Interviewer: The target is UPF0146 protein A4E40_01169 from Methanomicrobiales, possibly a single domain of it, and the binder is a nanobody.

Target: MAGLKHIERNIASYIAKYYHNVAEIGVGQNPETALILRDYGVKVFCTDIRPSPTIPGVRIVCDDIFAPNLELYRGLDLIYSIRPHEEMMPGLIALAREVDCDLLVYHLGFEGFQNGGELIDCGVILHRYFRGQNPSNRVF

Starting binder: QLQLVESGGGLVQAGGSMRLSCAASGTITNYYMGWHRQAPGKQRELVAKISDTGAFYDDSVKGRFTISRDNTKNTVYLQMNSLKVEDTAVYYCAADRGGYRSEVYWGQGTQVTVSS

Structure prediction before any mutation:
């Protein structure tokens, strides 16, 4: 393999620096960010609305963010999504608010949702659309 | 309430090695354990962290520092090799159980000074 994908590595490195217990929403067929996070010692699982093949080392759960099983997300400090369809964005924000965790999104190209939230440059551009307000947001 | 006590700091010449220890007052098995450092006039920054699945290192120390843990002794270590003057800082041990409303426990710190 010629090398690691820059996008997934940059996202994983940023997340690993600030978060411990996270979920990727809408993982599709690309678990690379979650695999890197696991290797960095981050507790991570993934969800998708579609049935996904089993991938060694990554827990993938079928769940619909518009009718979520909230117990899956209890205790998380972050949900993140990579290139979500725009239709997913209201559901992602609602889920983050209900769980009271941060929401980070990587968009395709230079597009954003609404005002784009808070921009984070970690070698790629991440958008924070929601920031949790419970004591778990103390810096580690 | 978990209490953390760092030890092993001191004065070392550049290129040298030093090992820090962090003794915890209770079991650390279910904690994310980490080392942070704060240089004069700078913000405290993560150096390394460890869990049961792996470890993460800041780019400035990768390849030179190693974090490890001994759950039977409730102790976390930071082996620091090829030390540089810019590694001079107070080093703090941290523990975080993670999840909703978790608190971070901090040690009082140990000074590491690297002289040229």
């Amino acid at each position: 393999m010629a090398g690691l994908k820059h996008i997934e590595r940059n996202i994983a490195s940023y997340i690993a620096k600030y978060y411990h217990n996270v979920a990727e929403i809408g993982v599709g067929q690309n678990p690379e960010t979650a695999l890197i996070l696991r290797d960095y010692g981050v507790k991570v699982f993934c969800t998708d609305i579609r049935p996904s093949p089993t991938i060694p080392g990554v827990r993938i759960v079928c769940d619909d963010i518009f009718a979520p099983n909230l117990e899956l997300y209890r205790g998380l400090d972050l949900i993140y999504s990579i290139r979500p369809h725009e239709e997913m964005m209201p559901g992602l924000i609602a889920l983050a608010r209900e769980v009271d965790c941060d929401l980070l999104v990587y968009h395709l190209g230079f597009e954003g949702f609404q005002n784009g939230g808070e921009l984070i440059d970690c070698g790629v551009i991440l958008h924070r659309y929601f920031r949790g307000q419970n004591p778990s947001n103390r810096v580690f | 309430q978990l209490q953390l006590v760092e030890s092993g700091g001191g004065l070392v010449q550049a290129g040298g090695s030093m090992r820090l220890s962090c003794a915890a007052s209770g079991t650390i098995t279910n904690y994310y354990m980490g080392w942070h450092r704060q240089a004069p006039g700078k913000q405290r920054e993560l150096v390394a962290k460890i869990s049961d699945t792996g470890a993460f290192y800041d780019d400035s120390v990768k390849g030179r520092f190693t974090i490890s843990r001994d759950n039977t002794k409730n102790t976390v270590y930071l082996q620091m090799n090829s030390l540089k003057v810019e590694d001079t800082a107070v080093y703090y041990c941290a523990a975080d159980r993670g999840g909703y409303r978790s608190e971070v426990y901090w040690g009082q710190g140990t000074q590491v000074t690297v002289s040229s």

Where do they meet?

Designer: Around target His20, the stretch from Arg38 to Gly41, and the tail ending in Phe140. Numbering runs sequentially along each chain, without an antibody scheme. All structures and outcomes here come from computation, not from an assay.

Interviewer: Binder Ala94, in CDR3, rests against target Phe140. Which way, if any, would A94W move binding?

Designer: Downward, in the prediction. Tryptophan reaches target His20 and Val139, but the binder shifts and its Asp96 loses Phe140. The ring is probably too bulky. The starting design stays the parent, the one to beat.

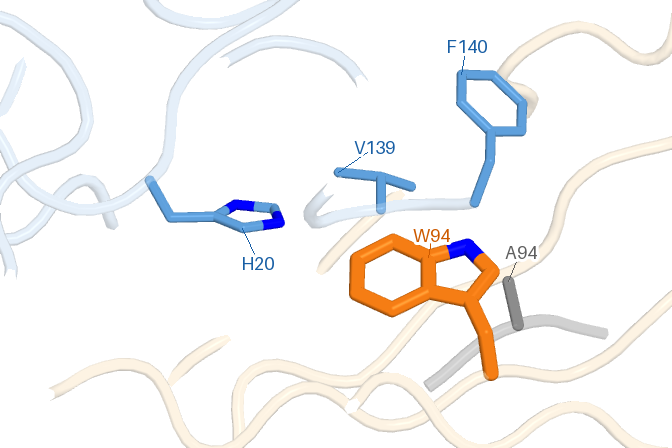
A94W near target His20, Val139 and Phe140, with the old side chain gray, the new one orange and target residues blue. Throughout, dashed lines are the polar contacts of just the one model drawn; a bond that most other predictions lack is treated as absent in the text.

Interviewer: Binder Tyr32, in CDR1, lies against target His20 and hydrogen-bonds to its backbone. Will the target be bound less tightly after Y32E?

Designer: Yes, far less tightly, as modelled. No reliable pose emerges; a short, charged side chain may be a poor replacement for the ring.

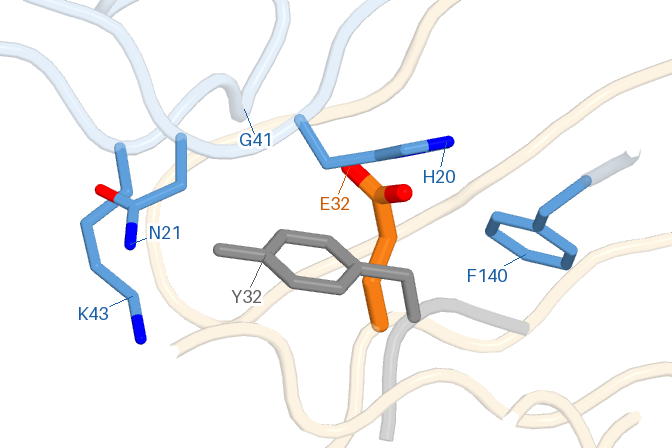
Y32E near target His20, Lys43 and Phe140.

Interviewer: Y32R/S102T replaces that tyrosine and CDR3's Ser102, which grazes target Pro135 and Ser136. Gain, loss or neutral?

Designer: A predicted loss. The arginine contacts target His20 and Phe140, while the threonine finds no steady partner. Arginine also hydrogen-bonds to His20 as binder Lys49 and Asp96 stop doing so, suggesting competition, though neither substitution is isolated.

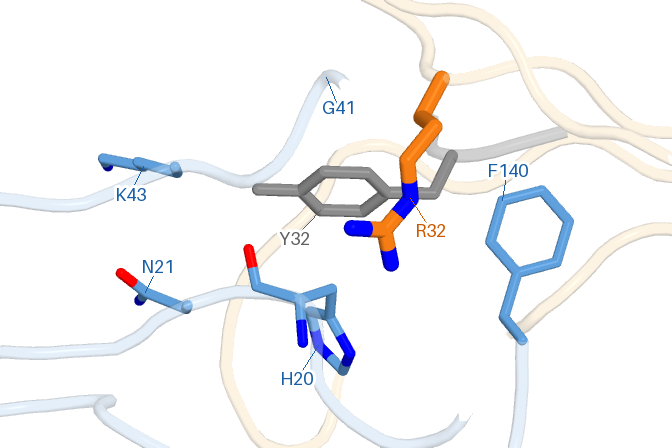
Y32R beside target His20 and Phe140.

Interviewer: Y32F removes only the hydroxyl from that ring on target His20. Where does binding go?

Designer: Upward, by prediction, and this candidate becomes the parent. Phenylalanine gives up the backbone bond but touches both target His20 and Phe140. Packing apparently matters more here than the hydroxyl.

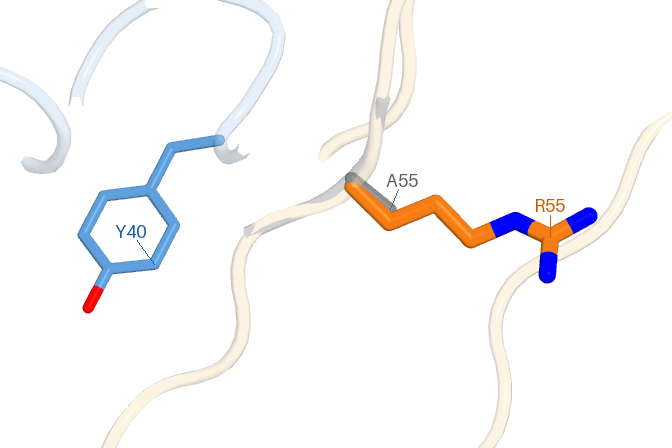
A55R, part of the M33L/A55R/A94D candidate, near target Tyr40.

Interviewer: Before Y32F is carried forward, take the candidate that precedes it, also made from the starting design: M33L/A55R/A94D. Binder Met33 brushes target Phe140, binder Ala94 rests on it, and CDR2's Ala55 skims target Asp39 to Gly41. Is binding weaker?

Designer: Yes, it is predicted to be much weaker, with no dependable pose. Burying aspartate against target Phe140 could be costly, but any of the three might be responsible. Only Y32F goes forward.

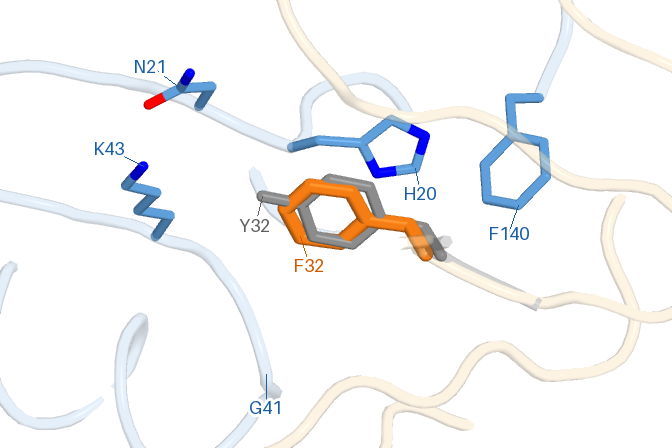
Y32F beside target His20 and Phe140.

Interviewer: With binder Phe32 against target His20 and Phe140, how would you label F32L?

Designer: A large computed loss. Leucine keeps both partners, but binder Lys49 and Asp96 lose contacts with target His20. A flat ring may help organize that cluster.

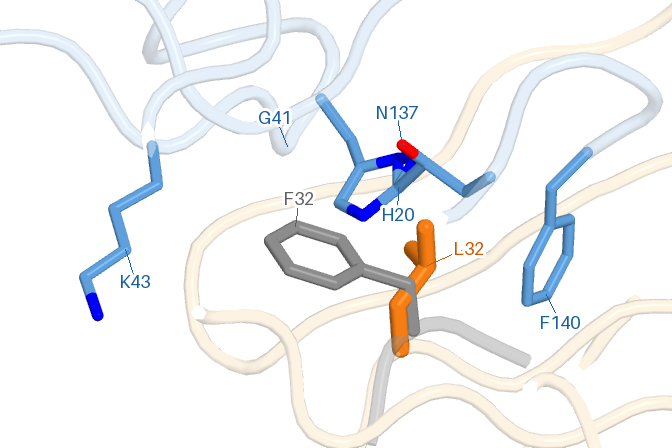
F32L near target His20, Lys43 and Phe140.

Interviewer: CDR2's Gly54 lightly touches target Arg38 to Gly41, and CDR3's Ala95 grazes target Phe140. Which direction for G54Q/A95F?

Designer: Steeply downward, as predicted, with no trustworthy placement. Either larger side chain could cause crowding.

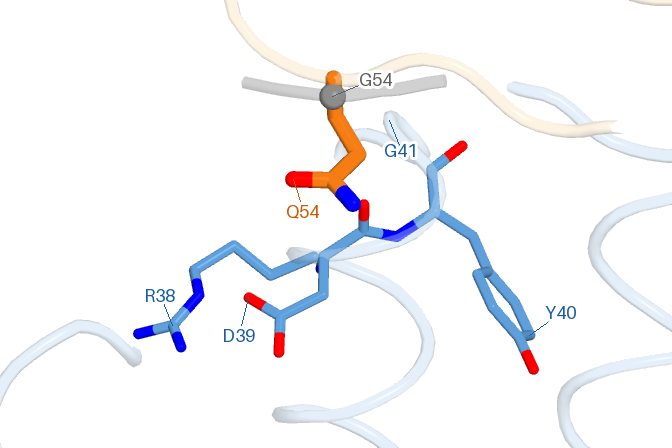
G54Q laid onto the parent's pose, near target Arg38 to Gly41.

Interviewer: CDR2's Phe56 nestles against target Ser13, Ala16, Lys17 and Tyr40, while CDR3's Arg101 has no steady partner. Does F56S/R101H loosen binding?

Designer: Yes, greatly, in the model, and the pose is uncertain. Removing the well-packed ring is the likelier cause, though this pair cannot prove it.

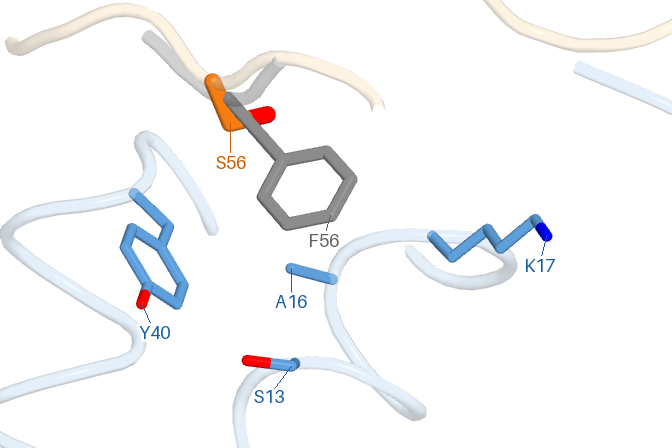
F56S laid onto the parent's pose, near target Ser13, Ala16, Lys17 and Tyr40.

Interviewer: G54A alone adds a methyl where the glycine skims target Arg38 to Gly41. Gain, loss or neutral?

Designer: A modelled loss. Alanine skims the same stretch, and binder Phe32 gains target Lys43, but binder Thr53 loses its hydrogen bond to the backbone of target Arg38. This turn may need glycine's smallness or flexibility.

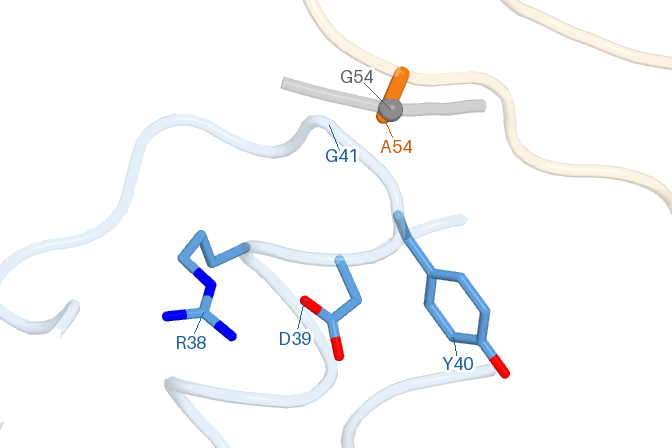
G54A beside target Arg38 to Gly41.

Interviewer: And where would G54R, at that same lightly touching position, take binding?

Designer: Far downward, by prediction. Arginine makes a salt bridge with target Asp39 and bonds to the backbone of target Arg38, but sits near that residue's positive charge. Binder Thr53 again loses its bond. Repulsion may add to the cost of replacing glycine.

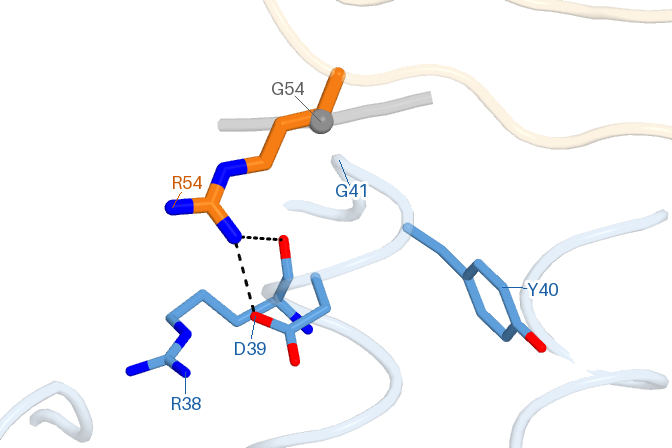
G54R beside target Arg38 and Asp39.

Interviewer: CDR2's Lys49 hydrogen-bonds to target His20 and the backbone of Ala16 and Tyr19, and touches Phe140. Binder Asp58 just reaches target Lys17. Is the hold weaker after K49N/D58E?

Designer: Yes, the expected hold is far weaker, without a credible pose. Asparagine is probably too short for lysine's network, although D58E may contribute.

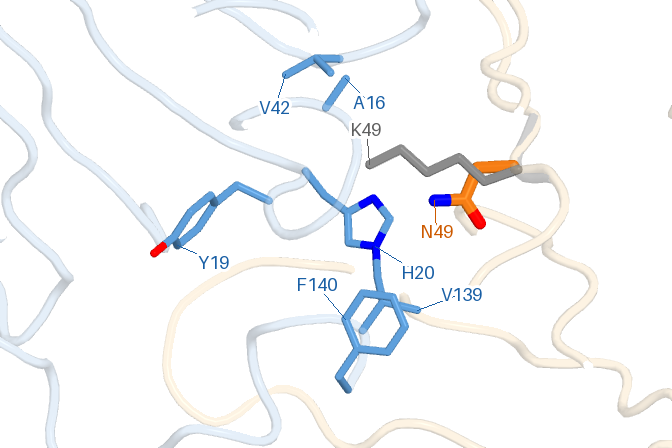
K49N near target Ala16, Tyr19, His20 and Phe140.

Interviewer: CDR2's Ser51 touches target Gly41 and bonds to its backbone. CDR3's Tyr100 only brushes target Gly75, Asp100, Gln133 and Asn134. What label does S51F/Y100R get?

Designer: A predicted gain, making it the parent. Phenylalanine lies against target Gly41 and Lys43. Arginine forms a salt bridge with target Asp100 and hydrogen bonds to the backbone of Gly75 and Val99. Either set of contacts could outweigh those lost at target Phe140 and Arg38.

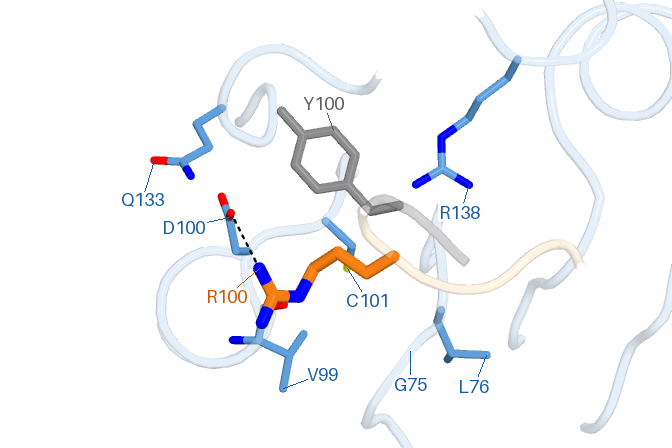
Y100R near target Gly75, Val99 and Asp100.

Interviewer: Binder Phe32 now touches target His20 and Lys43, and CDR3's Asp96 hydrogen-bonds to that histidine. Which way does F32Y/D96H move binding?

Designer: Sharply downward, as computed. Tyrosine regains its backbone bond, and the new histidine meets target His20 and Val139, but binder Lys49 and Arg100 lose bonds to target Tyr19 and Gly75, respectively. Undoing Y32F plausibly explains part of the drop.

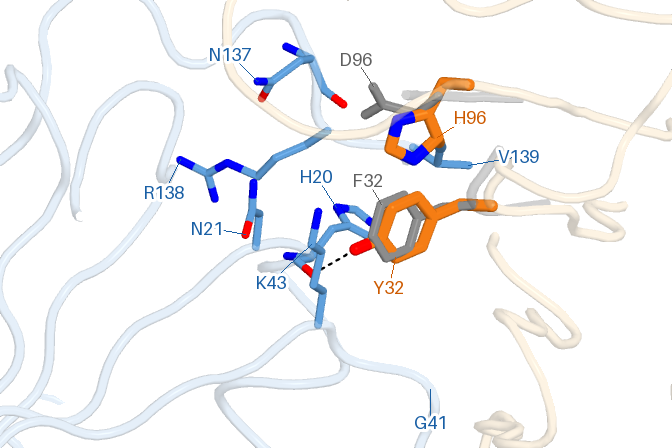
F32Y/D96H around target His20, Lys43 and Val139.

Interviewer: Binder Arg100 pairs with target Asp100, and binder Arg101 leans on target Gln133. Will R100Y/R101H bind less tightly?

Designer: No, about equally tightly in the prediction, so the parent stays. Tyrosine settles among target Asp77, Cys101 and Pro135, bonding to Asp102, Gly132 and Ser136. Histidine bonds to target Asp100 and Asn134. One network seems to replace another of similar worth.

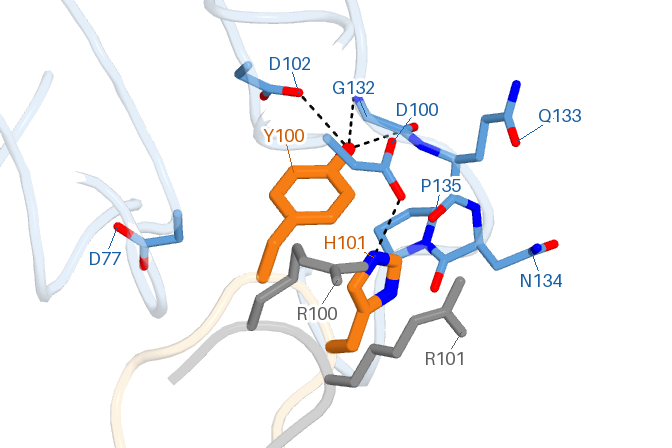
R100Y/R101H near target Asp100, Asp102, Gly132 and Asn134.

Interviewer: Binder Ala55 shares a backbone hydrogen bond with target Asp39, and binder Asp96 still bonds to target His20. Is A55T/D96F a gain, a loss or neutral?

Designer: Neutral, as modelled, and it is not kept. Threonine preserves the backbone bond, while phenylalanine contacts target His20, Asn137 and Phe140. Added packing may offset the hydrogen bonds lost to target His20, Tyr19 and Gly75.

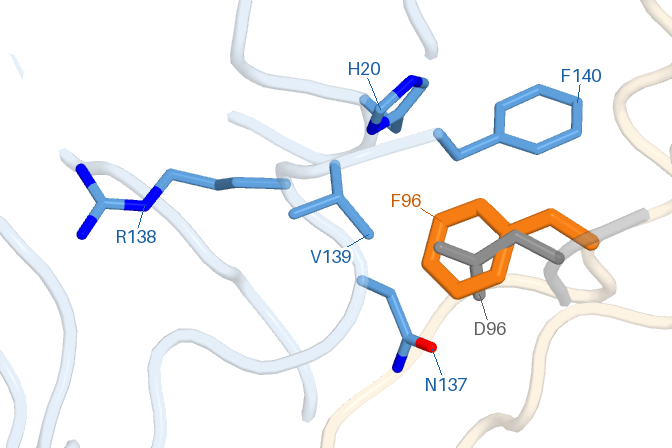
D96F near target His20, Asn137 and Phe140.

Interviewer: D96T/R100Y/R101H replaces the CDR3 residues touching target His20, Asp100 and Gln133. In what direction would binding move?

Designer: Upward, by prediction, and all three are kept. Threonine rests against target His20 and Phe140. The tyrosine and histidine largely repeat their earlier network, adding a backbone bond to target Leu76. Since that pair alone is neutral, D96T appears to tip the balance in this setting, perhaps through compact packing.

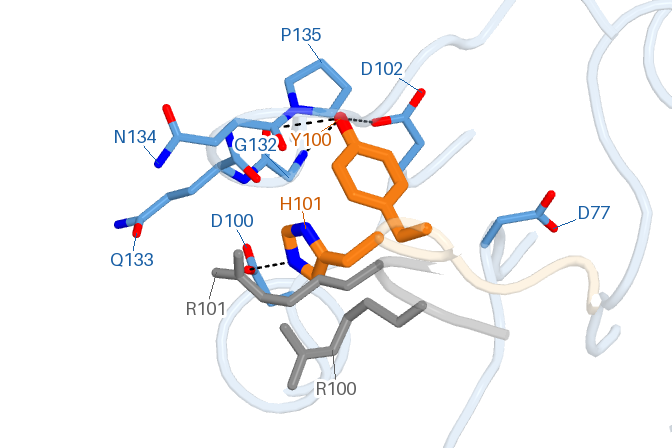
R100Y/R101H near target Asp77, Asp100, Asp102 and Pro135.

Interviewer: Which candidate is best overall?

Designer: That one, carrying Y32F/S51F/D96T/R101H relative to the start. It is predicted to bind far better, with a confidently modelled interface.

Its sequence: QLQLVESGGGLVQAGGSMRLSCAASGTITNYFMGWHRQAPGKQRELVAKIFDTGAFYDDSVKGRFTISRDNTKNTVYLQMNSLKVEDTAVYYCAATRGGYHSEVYWGQGTQVTVSS

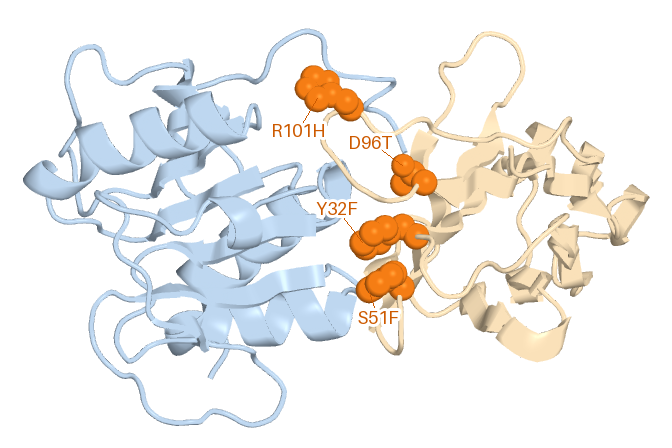
The whole final complex, with the target pale blue, the binder pale orange and side chains that differ from the start as orange spheres.

Interviewer: What does this target want from a binder?

Designer: The predictions favor surrounding target His20 and Phe140 with binder Phe32, the long hydrogen-bond donor Lys49, a small Ala94 and a compact Thr96. In CDR2, they favor Gly54 and, on evidence from paired substitutions, aromatic rings at 51 and 56. Binder Tyr100 and His101 supply hydrogen bonds around target Asp100 and Asp102, although two arginines do about as well alongside binder Asp96.

They disfavor charged or aliphatic residues at binder position 32, a bulky ring at 94 and added side chains at 54. Candidates that shorten Lys49 or Phe56 also fare poorly, and a new salt bridge is no guarantee of better predicted binding.